# An antibody interface on complement factor H

An isoleucine in a loop of complement factor H lay where the heavy chain (HC) and light chain (LC) of a designed antibody Fv met, touched by both. The target came from Archelosauria and may represent a single domain of the protein.

Target sequence: MIGSRKIECIDGEWTSSPSCIEEEKTCGLPPLITKGSAVNIVHHQYVHGDIVEYECEENYVMTGPKTVNCLSGEWTSLPSCAGKLFR

Starting design: VH: QVQLQQSGPELVRPGVSVKISCKGSGYFSTNQRIHWVKQSHAESLEWIGVIKPSNGETNYNQKFKDKATMTVDISSSTAYLELARLTSEDSAIYYCARSEGADHYMDYWGQGTLVTVSS VL: DIVMTQTPKFLLVSAGDKVTITCKASQSISVYVTWYQQKPGQSPKLLIYYASNRHTGVPDRFTGSGYGTDFTFTISTVQAEDLAVYFCQQGLLYPRTFGGGTKVEIK

Backbone model:
Amino acid sequence: MIGSRKIECIDGEWTSSPSCIEEEKTCGLPPLITKGSAVNIVHHQYVHGDIVEYECEENYVMTGPKTVNCLSGEWTSLPSCAGKLFR
Amino acid sequence: QVQLQQSGPELVRPGVSVKISCKGSGYFSTNQRIHWVKQSHAESLEWIGVIKPSNGETNYNQKFKDKATMTVDISSSTAYLELARLTSEDSAIYYCARSEGADHYMDYWGQGTLVTVSS
Amino acid sequence: DIVMTQTPKFLLVSAGDKVTITCKASQSISVYVTWYQQKPGQSPKLLIYYASNRHTGVPDRFTGSGYGTDFTFTISTVQAEDLAVYFCQQGLLYPRTFGGGTKVEIK
């Protein structure tokens, strides 16, 4: 159970009852990626709707989304950081 | 070669302000950040805050929010720490340090600037 | 603020000894611990980041491990040049906080 919210599951409908509780799933911390990481981490764990931003280390170029979302206990697609040899 | 060159020692009276500089050896990269750290004695390090030069974003340690102001001059690749209304408790060595990509750790440190507040 | 409790406060060892320093975080910080070395009269120098990764040029004798709240830093065979104060730092949440340091002296 996360936070103080309780959700009852009865035949596809939600109610407030302790007999059927769907826990809000957390994503935990944003995953580390090779040569990059999430910035401005402000929570010990993240919940649905939270957003984090990734940055690559110096001389690495990001591919994929800079912004990553926590959706129902899973992070959306993470970026990757690739080596940069250009001037 | 990463180099952070800090301004020289300051000896000041209580109540004045001081502005310490930290100059990088090249342009600040897009994701580079500059941290400031206070060392009051050999076994006491306190993080003051961090600034991202590319967009001016800051995060301050709340303990220093009314004491310290971090700024950057991008054209000169120089970060600044201003300490206001100094007291003897502000006497310390102040370091700038950088991080790259994210600000979870500091990979290179300046040589430090000694600030002495005389009674 | 996350408190980093670093032990011991000092060690007196002989060259060749194994040095072990620990840090305990007041709440979980995952792998976001960093270890610094500060030699006399110098600024801190990065040794280990993300608990176990050695920074470029750091000798193999320096290692780190841990996850969550309990972290260990080890010098497998201490050398005379390793005389320094060592600090852990948590980097998960703001403000960043440091352990109280461990002074390592060589007999």

All structures and outcomes here were predictions, with no affinity measurements behind them. Numbering is sequential along each chain, and residues without an HC or LC prefix belong to the target. Each mutant was made from, and compared with, the best design so far, called the reference.

## The acidic patch and the light-chain loops

The first mutant, HC p.Arg98Met + HC p.Tyr105Phe + LC p.Leu92Asn, greatly underperformed the starting design in silico. In CDR-H3, HC Arg98 had formed a salt bridge with Glu58 and HC Tyr105 had grazed Glu57, while LC Leu92 in CDR-L3 had rested against Leu29 and Ile41. The mutant could not be placed reliably. Lost charge pairing or hydrophobic packing may have contributed, but no edit could be singled out.

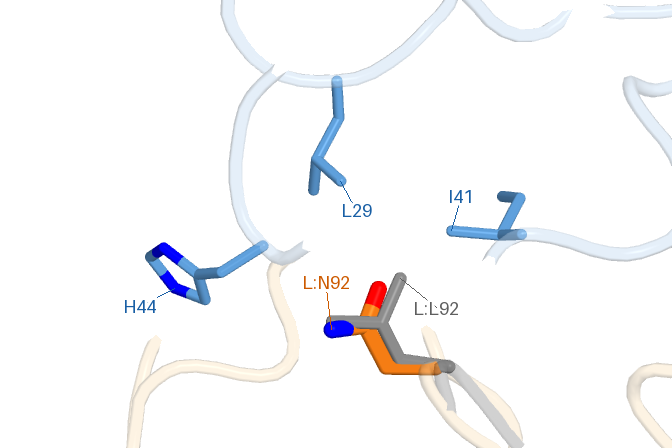
LC p.Leu92Asn overlaid on the earlier pose, with the old side chain gray, the new one orange, and target Leu29, Ile41 and His44 blue. Dashes in these pictures mark polar contacts in a single prediction; the text counts only contacts that most of the models share.

HC p.Asn31Ser, in CDR-H1, also underperformed by a wide margin. The asparagine had lain against Glu55 and hydrogen-bonded to the Cys56 backbone. Serine may have been too short to do the same, although no dependable model emerged to show this.

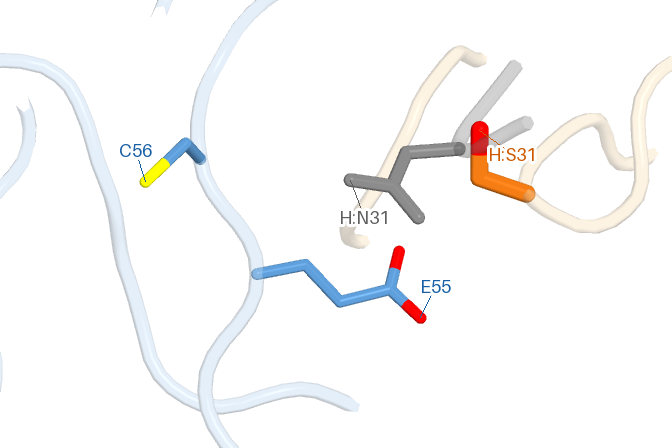
HC p.Asn31Ser beside Glu55 and Cys56.

LC p.Ser28Asp, in CDR-L1, outperformed the reference in silico and replaced it. Whereas serine had only brushed His44, aspartate packed against it and made a backbone hydrogen bond. Elsewhere, HC Arg33 and HC Asp103 gained contact with Val39, HC Asp103 bonded to the Asn40 backbone, and HC His104 lost its bond to Ser37. The benefit may therefore have involved a broader settling of the interface.

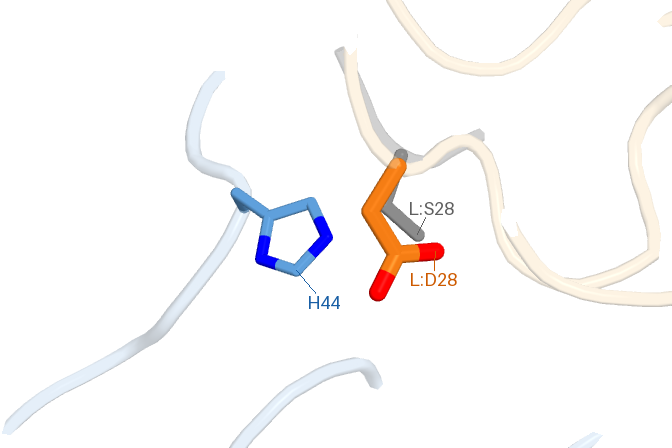
LC p.Ser28Asp beside His44.

With LC p.Leu92Phe, the design underperformed the new reference severely. Leucine's packing on Leu29 and Ile41 gave way to an uncertain pose, suggesting that a bulky ring fitted poorly here despite being hydrophobic.

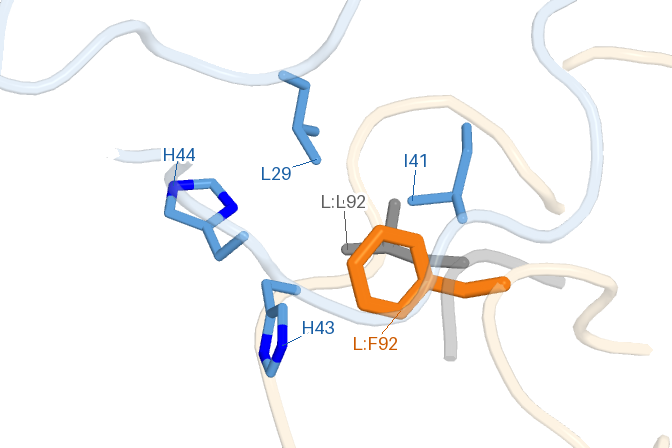
LC p.Leu92Phe among Leu29, Ile41, His43 and His44.

The CDR-H2 edit HC p.Lys52Asn underperformed heavily. Lysine had made a salt bridge with Glu55, which a shorter, neutral amide could not reproduce. That loss plausibly explained why the complex was no longer well defined.

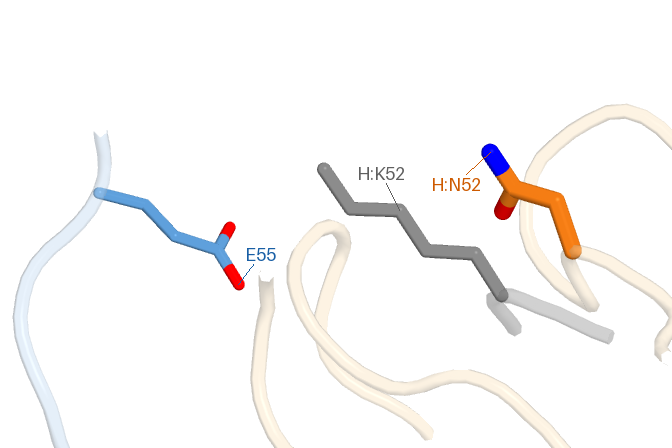
HC p.Lys52Asn beside Glu55.

## CDR-H3 and the middle of the site

HC p.Gly101Leu greatly underperformed in silico. The glycine backbone had hydrogen-bonded with Ser37, including its main chain. No trustworthy pose remained, perhaps because leucine obstructed this close approach or restricted the loop's conformation.

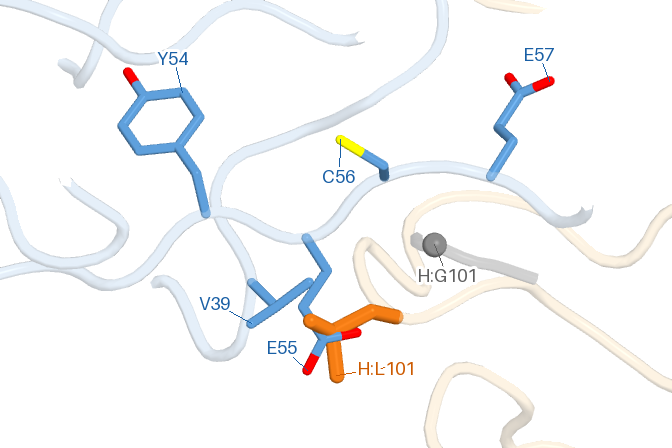
HC p.Gly101Leu overlaid on the earlier pose, with Val39, Tyr54, Glu55, Cys56 and Glu57.

The mutant HC p.Asn31Trp + HC p.Glu100Tyr + HC p.Asp103Val likewise underperformed by far. HC Asn31 and HC Asp103 had bonded to the backbones of Cys56 and Asn40, respectively, and HC Glu100 had packed against Glu57 and Glu58. More hydrophobic side chains may have disrupted these polar contacts, but the pose was unresolved and the edits' effects inseparable.

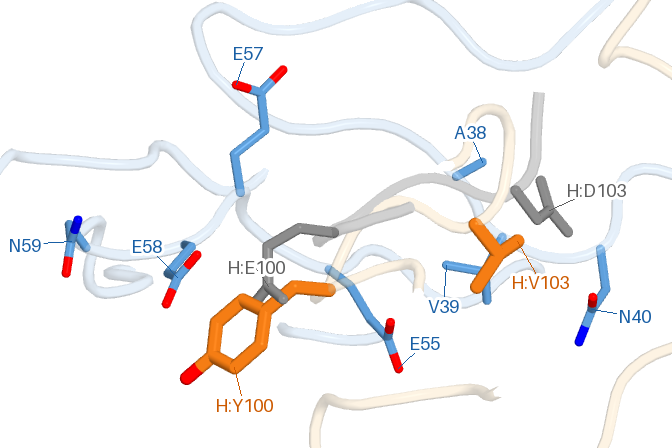
HC p.Glu100Tyr + HC p.Asp103Val near Val39, Asn40, Glu57 and Glu58.

HC p.His104Trp underperformed sharply. Histidine had both hydrogen-bonded to the Ala38 backbone and leaned on Ile41. The mutant found no convincing placement, possibly because the larger indole could not adopt that geometry.

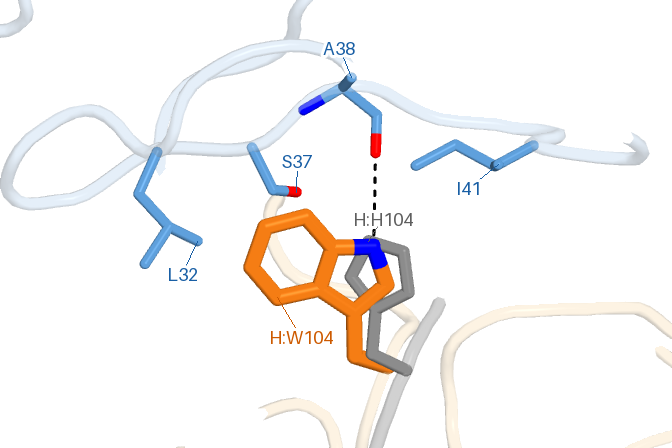
HC p.His104Trp among Leu32, Ser37, Ala38 and Ile41.

At the same position, HC p.His104Gln also greatly underperformed, again without a reliable pose. Glutamine can hydrogen-bond but offered Ile41 no ring. Together, these substitutions suggested that histidine's compact shape and polarity were needed in combination.

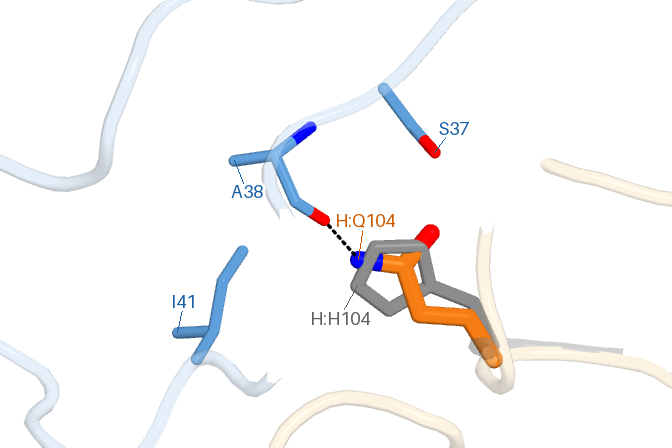
HC p.His104Gln near Ser37, Ala38 and Ile41.

## CDR-L3 and the neighbouring loops

HC p.Ser29Phe + LC p.Tyr49His + LC p.Leu93Phe outperformed the reference in silico, and all three edits were carried forward. Neither HC position 29 in CDR-H1 nor LC position 49 in the framework touched the target steadily, before or after. LC Phe93 kept leucine's contacts with Ile41, Val42 and His43 and extended them to His44, making it the likeliest contributor, though this mutant did not isolate it.

The heavy chain adjusted too. HC Ala102 met Val39, HC His104 regained its Ser37 bond, and HC Glu100 neared the like charge of Glu57. HC Asn31 stopped packing on Glu55, HC Arg33 left Val39, and HC Gly101 lost a bond to Ser37.

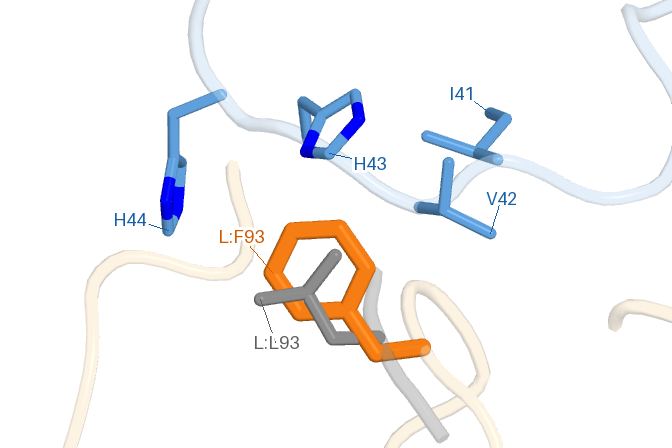
LC p.Leu93Phe alongside Ile41, Val42, His43 and His44.

LC p.Leu92Ile underperformed this reference by a large margin. Isoleucine still packed against Leu29 and Ile41, as leucine had, so the contacts did not explain the result.

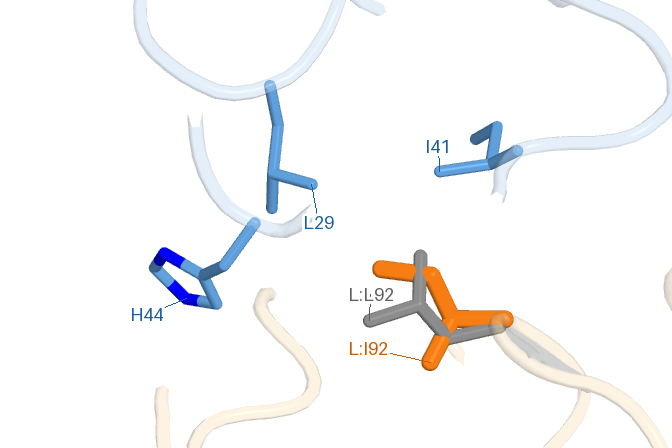
LC p.Leu92Ile near Leu29, Ile41 and His44.

In CDR-H3, HC p.Tyr105Glu underperformed severely. Tyrosine's glancing contact with Glu57 disappeared, as did the packing of LC Tyr32 on Leu32. The new carboxylate may have been repelled by the acidic patch, or the ring may have supported the surrounding loops.

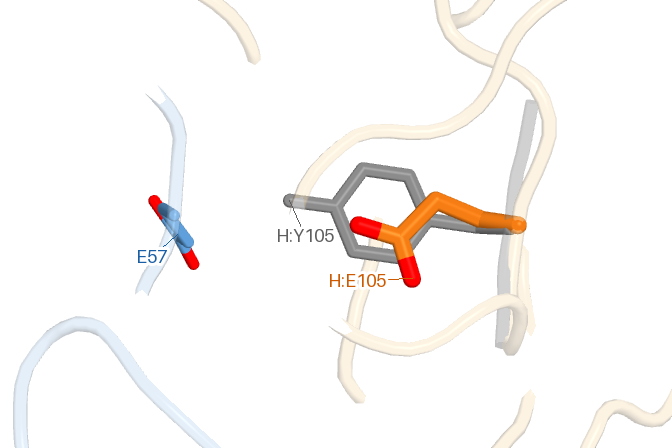
HC p.Tyr105Glu beside Glu57.

The combination HC p.Arg98His + HC p.Ala102Tyr + LC p.Gln27Asn greatly underperformed in silico. HC Arg98 had paired with Glu58, HC Ala102 had sat against Val39, and LC Gln27 had skimmed His44. A lost salt bridge and crowding by tyrosine were both plausible causes, but no credible pose was available to distinguish them.

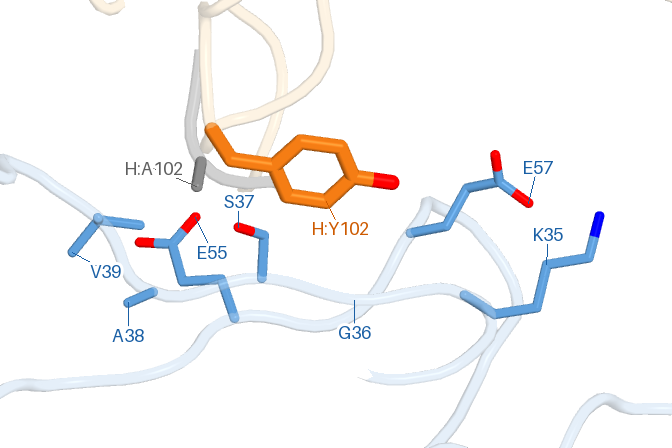
HC p.Ala102Tyr near Ser37, Ala38, Val39, Glu55 and Glu57.

The reversion LC p.Phe93Leu underperformed heavily. Leucine now reached only Ile41 and Val42, giving up His43 and His44. This isolated the value of phenylalanine in that background, probably because its broad ring covered more of the target loop.

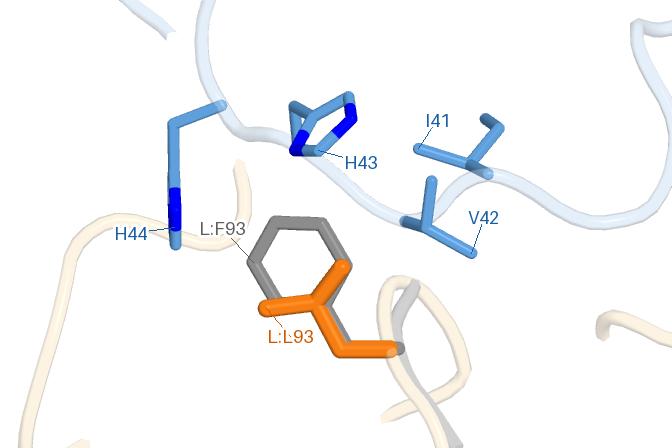
LC p.Phe93Leu alongside Ile41, Val42, His43 and His44.

## The target glutamates and the His44 edge

HC p.Glu100Thr outperformed in silico and became the reference. Glutamate had packed against Glu57 and Glu58, holding its negative charge close to theirs. Threonine retained the Glu57 packing and the hydrogen bond to the Glu58 backbone without that charge. Reduced repulsion was the likely benefit, although HC Asp107 now lay near Glu58.

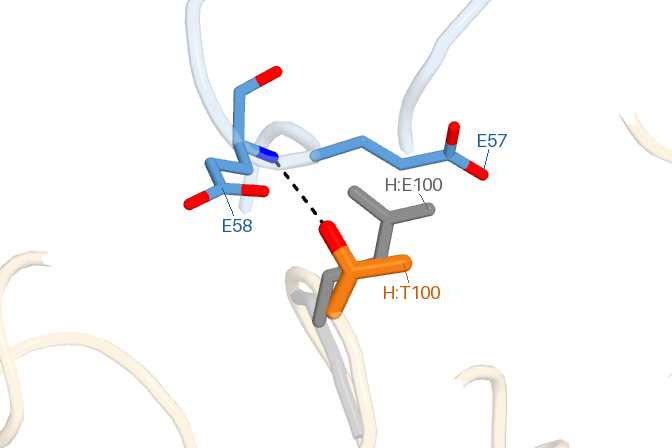
HC p.Glu100Thr beside Glu57 and Glu58.

Nearby, HC p.Arg98Ser underperformed by a wide margin. The salt bridge with Glu58 vanished, and serine made no lasting contact. HC Thr100 shifted from Glu57 to Glu58 and lost its hydrogen bond, while HC Asp107 was no longer close to Glu58. Arginine thus appeared to position the loop as well as complement the charge.

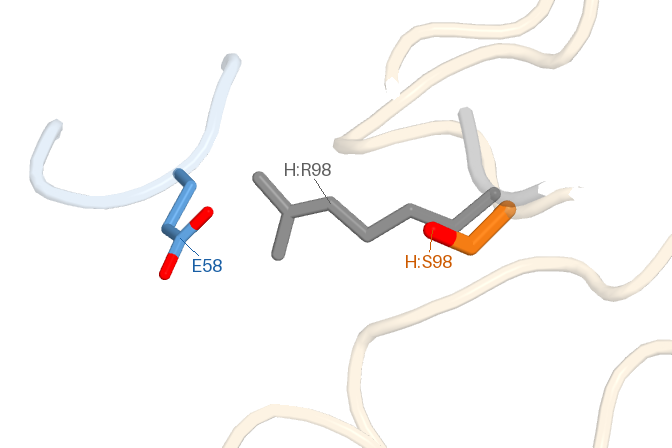
HC p.Arg98Ser beside Glu58.

The CDR-H1 mutant HC p.Arg33Ser greatly underperformed too. Serine did not engage the target, and Glu55 lost its salt bridges with both HC Arg33 and HC Lys52. HC Thr100 also lost its Glu58 bond. A new hydrogen bond from the HC Gly101 backbone to Glu55 evidently did not compensate.

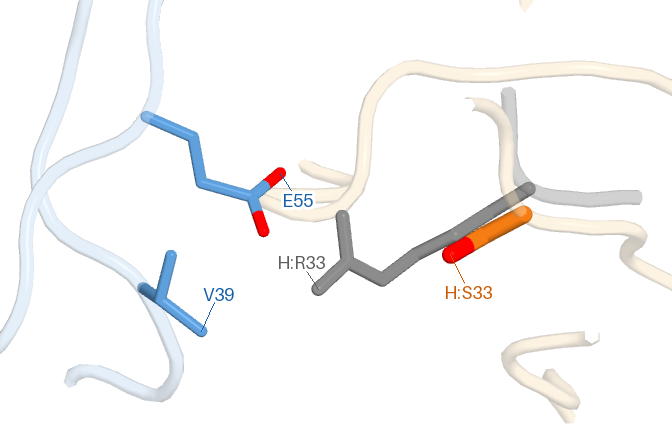
HC p.Arg33Ser near Val39 and Glu55.

LC p.Ser30Tyr, in CDR-L1, roughly matched the reference in silico and was not retained. Serine had scarcely reached Leu29, whereas tyrosine packed against Leu29 and His44 and hydrogen-bonded to the latter. His44 also gained a bond from LC Gln27 but lost its bond with LC Asp28, so gains and losses may have cancelled.

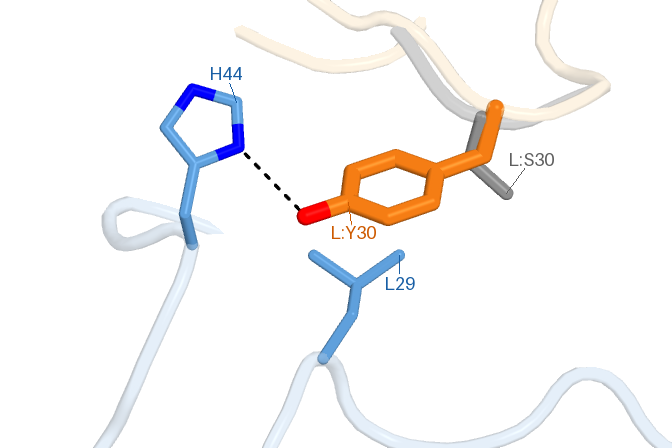
LC p.Ser30Tyr beside Leu29 and His44.

## The interface as a whole

The best design carried HC p.Ser29Phe + HC p.Glu100Thr + LC p.Ser28Asp + LC p.Tyr49His + LC p.Leu93Phe. It far outperformed the starting design in silico, and its interface was predicted with confidence.

Final design: VH: QVQLQQSGPELVRPGVSVKISCKGSGYFFTNQRIHWVKQSHAESLEWIGVIKPSNGETNYNQKFKDKATMTVDISSSTAYLELARLTSEDSAIYYCARSTGADHYMDYWGQGTLVTVSS VL: DIVMTQTPKFLLVSAGDKVTITCKASQDISVYVTWYQQKPGQSPKLLIHYASNRHTGVPDRFTGSGYGTDFTFTISTVQAEDLAVYFCQQGLFYPRTFGGGTKVEIK

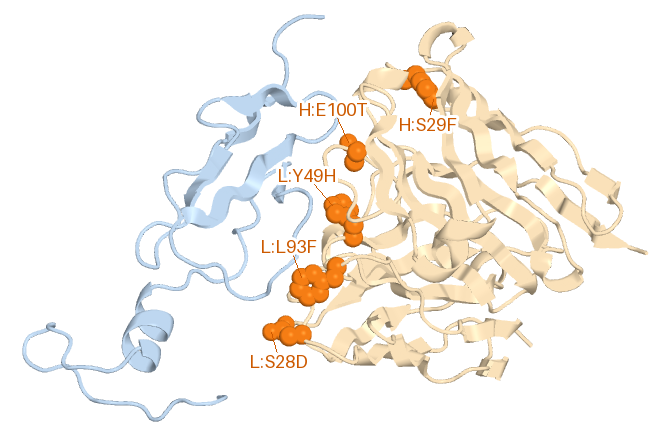
The final complex, with the target pale blue, the binder pale orange, and side chains differing from the start as orange spheres.

At the acidic patch, the predictions favored long, positive side chains: HC Arg33 and HC Lys52 opposite Glu55, and HC Arg98 opposite Glu58. Neutral residues were preferred to glutamate nearby, with threonine at HC position 100 and tyrosine at HC position 105. Along the target backbone they favored the amide of HC Asn31, the absence of a side chain at HC Gly101, and the compact polar ring of HC His104.

Around Ile41, the preferred partners were LC Leu92 and an aromatic LC Phe93 reaching to His44, with LC Asp28 at that edge. LC Tyr32, LC Tyr50 and LC Tyr94 also contacted the target but were never varied. The predictions argued against removing the salt bridges, placing glutamate beside Glu57 and Glu58, adding bulk at HC positions 101 and 104, or reshaping LC Leu92, even to isoleucine.